Scientist: How does a small protein grip a surface where greasy side chains sit among acidic residues and exposed backbone? That is the problem posed by this site on a PEP-utilising enzyme C-terminal domain-containing protein from Gammaproteobacteria.

The target sequence is: MILRPGESVLREFERLQLVEQTLRGELASLRDLPATTTDGERVQLLANTGLLADISPGLANGAEGIGLYRTEMPFMISETFPSEEEQLHTYSQVLAAYRGRPVYMRTLDIGGDKPLPYFPIHEENPALGWRGIRFCLDNSSLLMTQLRAMLRAAGSGEELHILLPMVSNTGEIDAFQGLLGDALEQLAGEHVTVRRPRIGIMVEVPAAISLLPAWAGKLDFISIGSNDLSQYLLALDRNNPRVAGAYDHIHPAVLHEIARIAATAKRMQLPLSLCGEMASDPAAVVFLLGTGVRTLSMSASKLPRIKWLLRSISAAEAEQLAQQALELDNVAAIRQLLEGALQQRGLGRLLGIE

The starting minibinder is: MKKKEFVVFKDKKGKEQVYLVEFDDDVSEENAEIVSEMILEVLFRVYQDDVSPGKVREKLEKLGERLARQFGYELEVDLDELKIFVRKL

Backbone model:
Amino acid sequence: MILRPGESVLREFERLQLVEQTLRGELASLRDLPATTTDGERVQLLANTGLLADISPGLANGAEGIGLYRTEMPFMISETFPSEEEQLHTYSQVLAAYRGRPVYMRTLDIGGDKPLPYFPIHEENPALGWRGIRFCLDNSSLLMTQLRAMLRAAGSGEELHILLPMVSNTGEIDAFQGLLGDALEQLAGEHVTVRRPRIGIMVEVPAAISLLPAWAGKLDFISIGSNDLSQYLLALDRNNPRVAGAYDHIHPAVLHEIARIAATAKRMQLPLSLCGEMASDPAAVVFLLGTGVRTLSMSASKLPRIKWLLRSISAAEAEQLAQQALELDNVAAIRQLLEGALQQRGLGRLLGIE
Amino acid sequence: MKKKEFVVFKDKKGKEQVYLVEFDDDVSEENAEIVSEMILEVLFRVYQDDVSPGKVREKLEKLGERLARQFGYELEVDLDELKIFVRKL
Repeated sequence: MILRPGESVLREFERLQLVEQTLRGELASLRDLPATTTDGERVQLLANTGLLADISPGLANGAEGIGLYRTEMPFMISETFPSEEEQLHTYSQVLAAYRGRPVYMRTLDIGGDKPLPYFPIHEENPALGWRGIRFCLDNSSLLMTQLRAMLRAAGSGEELHILLPMVSNTGEIDAFQGLLGDALEQLAGEHVTVRRPRIGIMVEVPAAISLLPAWAGKLDFISIGSNDLSQYLLALDRNNPRVAGAYDHIHPAVLHEIARIAATAKRMQLPLSLCGEMASDPAAVVFLLGTGVRTLSMSASKLPRIKWLLRSISAAEAEQLAQQALELDNVAAIRQLLEGALQQRGLGRLLGIE
Repeated sequence: MKKKEFVVFKDKKGKEQVYLVEFDDDVSEENAEIVSEMILEVLFRVYQDDVSPGKVREKLEKLGERLARQFGYELEVDLDELKIFVRKL
């Protein structure tokens, strides 16, 4: 048999699509419907992205915005640090596509396990190392370039939301605010009209949990980075195969800290979202809804499935289940409770076999 | 056991493009995900302009040079079959 160029790849891909087609078709009708619980609580469903290629699929799956825009990919695929103009072009495309919808852009989180070939970092404990805001504040000209590109891309029209990764102390927030002030002053001197952005942090270093009340008035919002938060709470490096099997974001300790963050944010009247893999785990979503989390950000492919869940359960039921989950002391019992509740409500298809 | 990933995107005319990426057993699942995203984004950006096979090859070869330095990987590109092989050096 003689195959034309590319036909074997396309044919193999089409066969796999046919196997998965039924569930995707059933969920497609949910795209434009709100993620409202049966008792009327609205949940905002956002996409996680870091690729221009993911913008169209996010909107096609009903993303109400971008809850985490990871900015690392242009740095990882380039031969040098991207220029302000290259970054401006990329951020402008993202903001234009999501016009009228919120976009939360995370400042650069390289170092640790995301190496750059033109800036090598060698350290014994990369997960605890020179990454995120630590790296950016030590290389403040890079951060200044990125800030200017973000501000210029949003211009005077769009409200820009900036997320700071790996924040562990007050000084990091204050130093960033100083750099932001400098960027705004520079642009004003250049006669570039921009809007002051909203500033928030990823809550992913456990120290941030204790310090949230002290940051009243310094932050406009927070986002729980449940992947890194779970890693640090459990002292498990997700990239180490000898210990990665013990990682689980539904661990009792993680759930207690999530509930603590949610309660603290409520008392502070501080907007809260969650943007880790936990946001698309059906069992975890029941818990998150029950703690009062009302903004979830996830991979675009998971949006219809989680919308189906949220439209099929009440927030009052989720609250009761979350309270019960917090009294359990192991993952298996918690999963049995939360997944069992989904099964009892006819939502077992959400649990899927992987 | 080799890992396979489909890299799927729309070009500037809205036509779906599909590449198959194959990884050696030595490439971790985490790195295969990262490298697949890098390949996807490079290809997507190239296809947003007037594309030619020479331009695609040029961009993938430059990506291969970066992957060799970042991860110790090499790319082998078959544009007749739309296949990309990722191997540990």

Colleague: The binder has to cover the hydrophobic patches without stranding polar groups away from water. Every structure and outcome here is computed, not measured. Each trial is compared with the incumbent, the best design so far.

Scientist: What does E16F/E37V/Q70K do to the starting binder?

Colleague: It is predicted to bind far worse. Binder E16 grazes target F13, E37 rests against target L51, and Q70 lies on target P115 and P117, hydrogen-bonding to the P115 backbone. After the changes, the model cannot place the binder with confidence, so no new contacts show which is responsible.

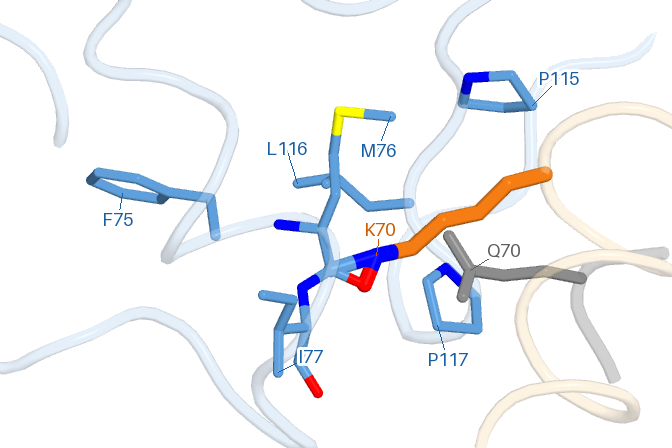
Q70K near target M76, P115 and P117, with the old side chain gray, the new one orange and target residues blue. Here and below, any dashes link polar atoms that lie close in one sampled model; the description keeps to bonds found in a majority of the models.

Scientist: And F6M/E41Q/R69M?

Colleague: The model makes this much less likely to bind. On the binder's first strand, F6 covers target V9, E12, F13 and L16, whereas methionine reaches only L16. In its first helix, E41 hydrogen-bonds to the backbone of target L52 and A53, and glutamine loses both bonds. M69 keeps arginine's contact with target P117. Carboxylates suit backbone NH groups and aromatic rings suit broad patches, so either loss could matter.

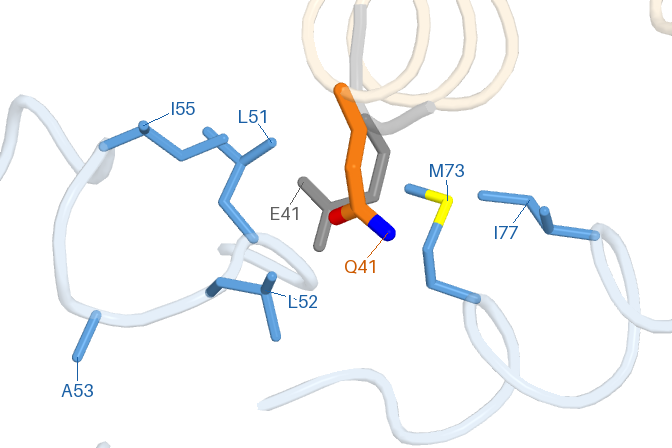
E41Q beside target L51, L52, A53 and M73.

Scientist: What about L82E alone?

Colleague: It is predicted to be harmless, though no help. The binder's leucine touches target G6, while glutamate finds no lasting partner. That contact seems dispensable in this design, and the incumbent stays.

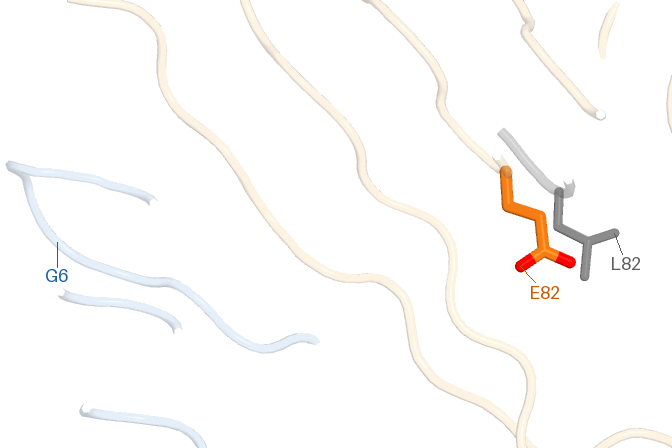
L82E near target G6.

Scientist: How does Q70M fare?

Colleague: It is predicted to boost binding, and becomes the incumbent. This residue in the binder's second helix gives up its hydrogen bond to the target P115 backbone, keeps touching P115 and P117, and adds target M76. A flexible nonpolar chain probably suits a methionine and two proline rings better than an amide does.

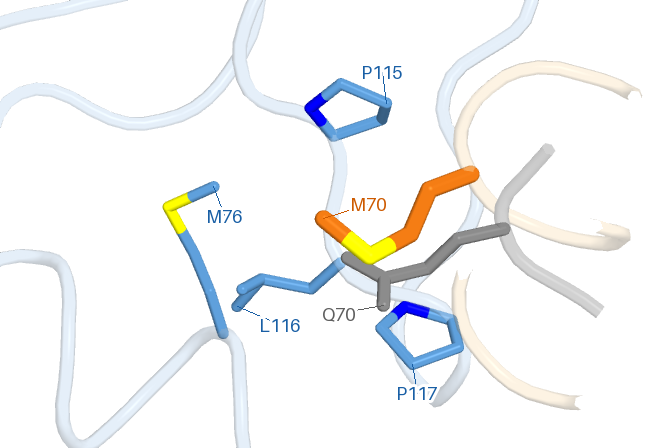
Q70M among target M76, P115 and P117.

Scientist: Now N31K/E37D/L40K, all in the binder's first helix?

Colleague: Together they are predicted to stabilize the complex, and all three carry forward. Binder K31 hydrogen-bonds to target N239, which asparagine only brushed. D37 still touches target L51 but lacks glutamate's salt bridge to target R70. K40 keeps leucine's contacts with target L51 and A53 and adds a salt bridge to target D54. Lysine's carbon stem and charged tip plausibly suit that mixed surface, but this trial cannot divide the credit.

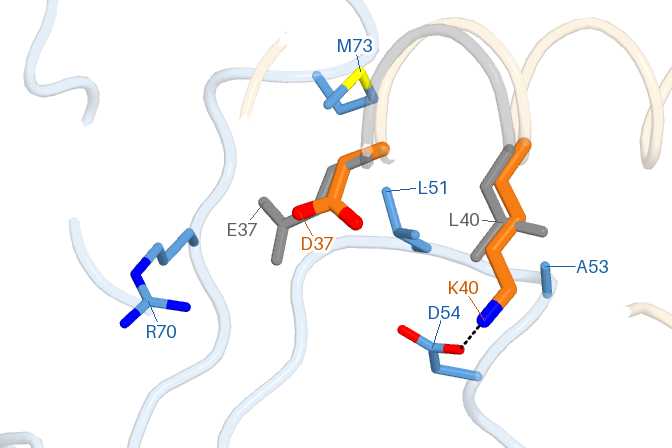
L40K and E37D near target L51, A53, D54 and R70.

Scientist: What happens with P53Q?

Colleague: Predicted binding is about the same, so proline stays. In the binder's second helix it touches target M1 and L3, while glutamine keeps only L3. The M1 contact appears to matter little.

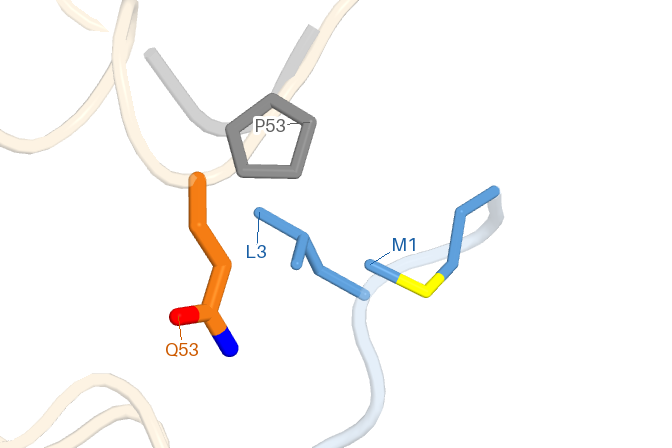
P53Q beside target M1 and L3.

Scientist: And D37E, putting glutamate back?

Colleague: It is no more or less likely to bind, by the model. The longer binder side chain keeps target L51 and regains the salt bridge to target R70, without evident benefit. D37 stays, and the earlier gain probably owes more to binder K31, K40 or both.

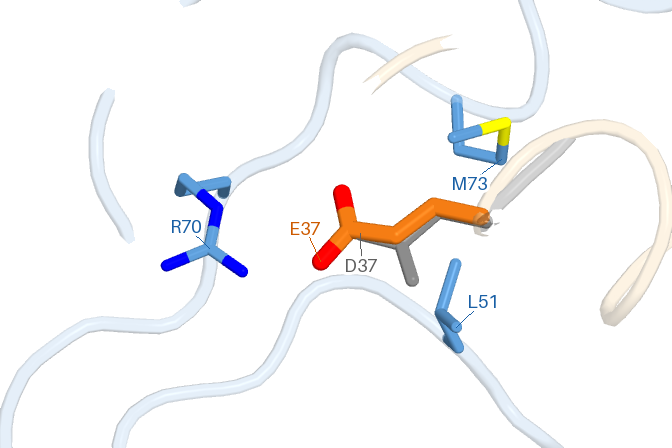
D37E near target L51 and R70.

Scientist: What does R69S do?

Colleague: The change is predicted to be neutral, and is not kept. Binder R69 touches target P117 and hydrogen-bonds to its backbone, while serine keeps only the touch. A long, flexible side chain may pay in lost freedom about what that bond earns.

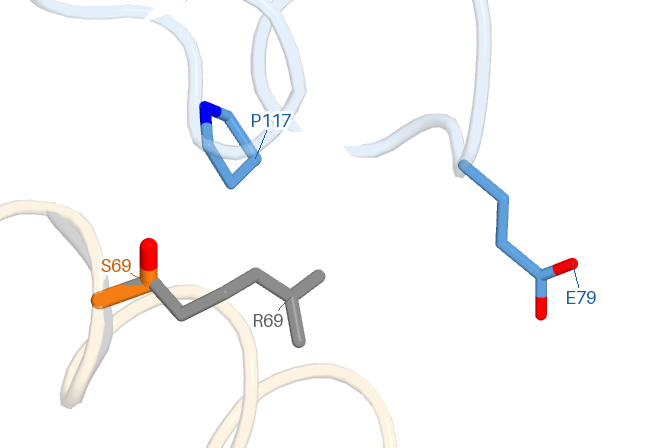
R69S near target E79 and P117.

Scientist: How about F9W/K40R/L82N?

Colleague: That set is predicted to diminish binding. Either ring at binder position 9 only skims target A53. Binder R40 keeps the salt bridge to target D54 but loses lysine's contacts with L51 and A53. Binder L82 now lies along target L3, R4 and P5, and asparagine trades these for G6. Lost nonpolar contact is a reasonable explanation, though no one change is isolated.

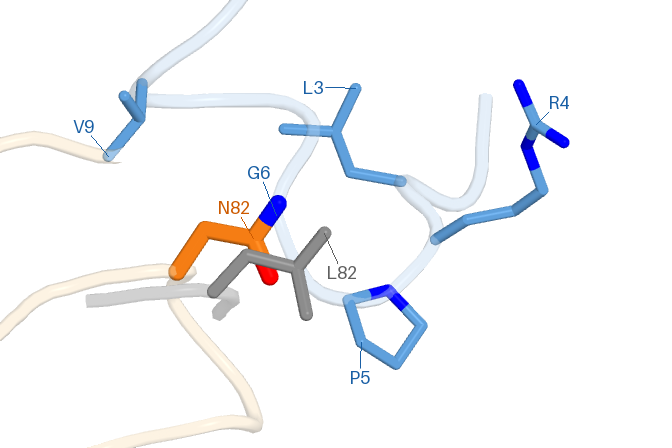
L82N near target L3, R4, P5 and G6.

Scientist: And F6M/D37L/F44L?

Colleague: They are predicted to destabilize the complex severely. Binder M6 touches the same target residues as phenylalanine: E12, F13 and L16. L37 extends from target L51 to A53, D54 and M73, while L44 keeps target A53 but loses L52. Removing two rings may loosen the fit, and binder K4 also loses its salt bridge to target E12. The extra contacts at position 37 do not rescue it.

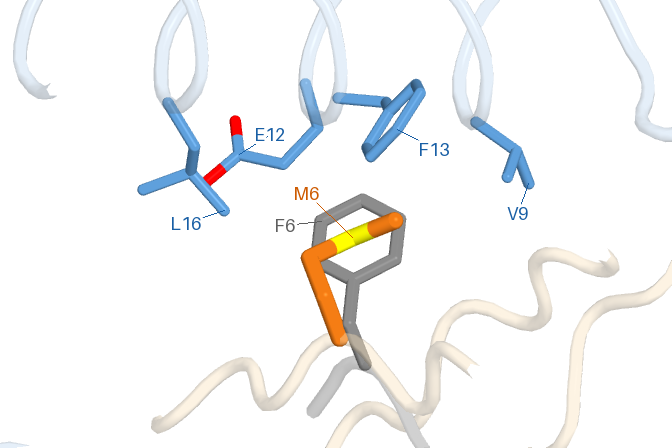
F6M against target E12, F13 and L16.

Scientist: What about a larger side chain on the binder's second strand, L20W?

Colleague: Predicted binding hardly moves, and leucine stays. Tryptophan keeps the contact with target V9 and adds target E12, but binder K4 loses its salt bridge to that same glutamate. The gain and loss may cancel.

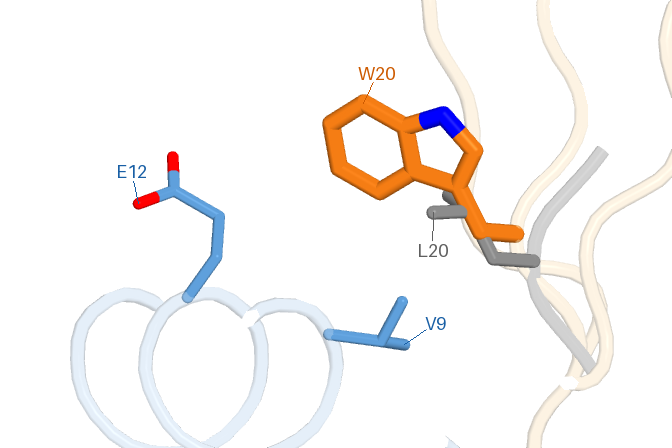
L20W beside target V9 and E12.

Scientist: How does M38Y/S52W/D80W do?

Colleague: This design is far less likely to bind, by the model. Binder M38 fits against target M73, M76 and I77, and the stiffer tyrosine loses I77. In the binder's loops, W52 loses serine's faint contact with target L3. W80, replacing an aspartate that hardly reaches the target, meets target P5 and forms a backbone hydrogen bond with G6. Meanwhile binder E81 loses its own bond to G6, and binder L82 leaves target L3 and R4. The added bulk may displace contacts that already fit.

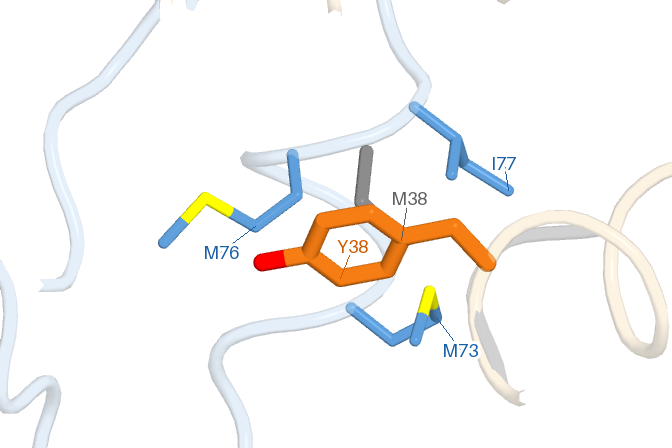
M38Y against target M73, M76 and I77.

Scientist: And F44L/Y47M/M70Q?

Colleague: The combination is predicted to be very harmful. Binder L44 again loses target L52, and M47 drops tyrosine's slight contact with target L3. Binder Q70 regains the bond to the target P115 backbone and touches L116, but gives up M76. Binder E41 also loses its bond to target L52, hinting that F44 helps seat it. Since methionine is already favored over glutamine at position 70, F44L cannot take all the blame.

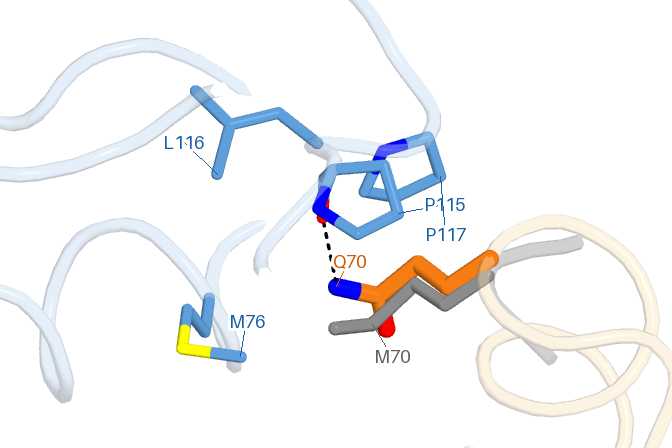
M70Q among target M76, P115, L116 and P117.

Scientist: What about D37F by itself?

Colleague: It is predicted to bind worse. The ring touches target L51, as aspartate does, and gains no new partner, while binder E41 loses its hydrogen bond to the target A53 backbone. With either acid acceptable here, I infer that the bulky ring disturbs its neighbor's fit.

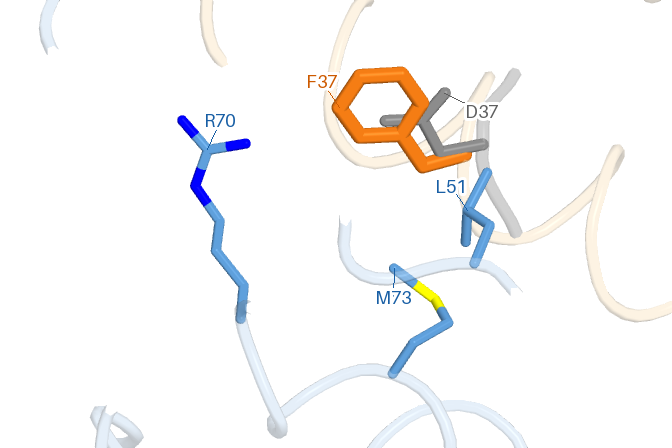
D37F near target L51, R70 and M73.

Scientist: And V42I/F71H/L82V?

Colleague: The model rates this less likely to bind. Yet each binder residue keeps its target partners: position 42 with I77, 71 with P115, and 82 with L3, R4 and P5. The contacts don't explain the result.

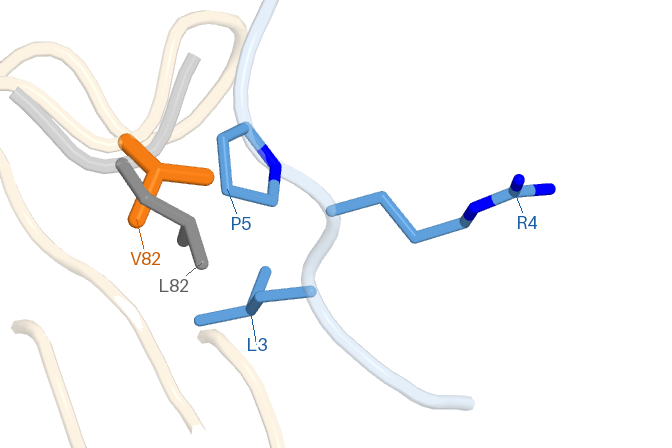
L82V beside target L3, R4 and P5.

Scientist: What does R66N do in the binder's second helix?

Colleague: It is predicted to be helpful, and is kept. Arginine forms a salt bridge with target E79, touches I77, S78 and P117, and hydrogen-bonds to the I77 backbone. Asparagine gives up the salt bridge and keeps P117, but bonds to the backbone of target M76, I77 and S78. A short amide seems well suited to capping the exposed backbone where that target helix ends. Binder E30 also pairs with target R238, but that bridge appears in neutral and harmful trials too, so it explains little.

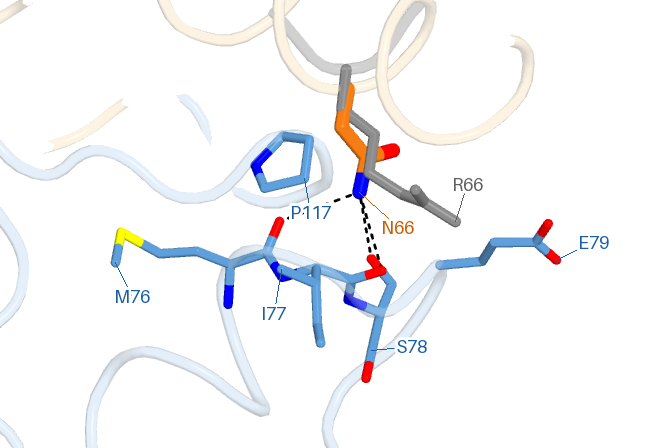
R66N beside target M76, I77, S78, E79 and P117.

Scientist: Which design is best overall?

Colleague: The one carrying N31K/E37D/L40K/R66N/Q70M. It is predicted to bind far better than the start, and the model is confident in its interface.

Its sequence is: MKKKEFVVFKDKKGKEQVYLVEFDDDVSEEKAEIVSDMIKEVLFRVYQDDVSPGKVREKLEKLGENLARMFGYELEVDLDELKIFVRKL

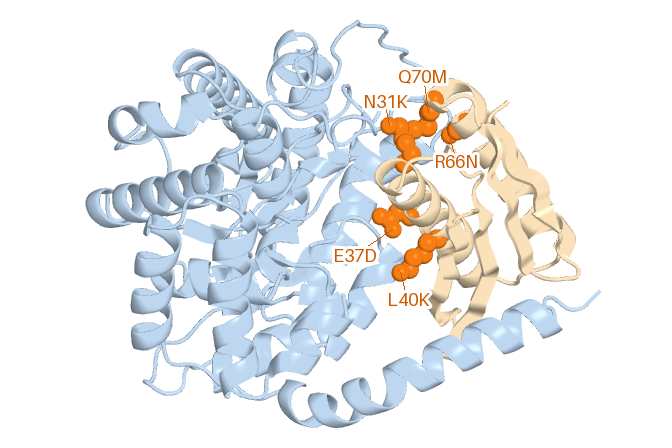
The final complex, with the target pale blue, the binder pale orange and side chains that differ from the start as orange spheres.

Scientist: So what does this target want from a binder?

Colleague: The predictions favor a close match to each local surface. Single changes give the clearest evidence: a flexible nonpolar residue at binder position 70, against target M76, P115 and P117, and a short amide at 66, facing the backbone of target M76 to S78.

With less certainty, they favor lysine at binder position 40, spanning target L51, A53 and D54, and glutamate at 41 for the target L52 and A53 backbone. They also favor keeping the binder's hydrophobic contacts: F6 on target F13 and L16, F44 on target L52 and A53, M38 on target M73, M76 and I77, and L82 along target L3 to P5. Binder K31 arrives with a predicted gain, but its bond to target N239 is not evident in the final complex.

Either acid serves at binder position 37, and positions 20, 53 and 69 tolerate the changes tried. The predictions argue against a bulky ring at 37, against combinations that remove the rings at 6 or 44, and against assuming that one more salt bridge or hydrogen bond is worth more than a side chain that fits.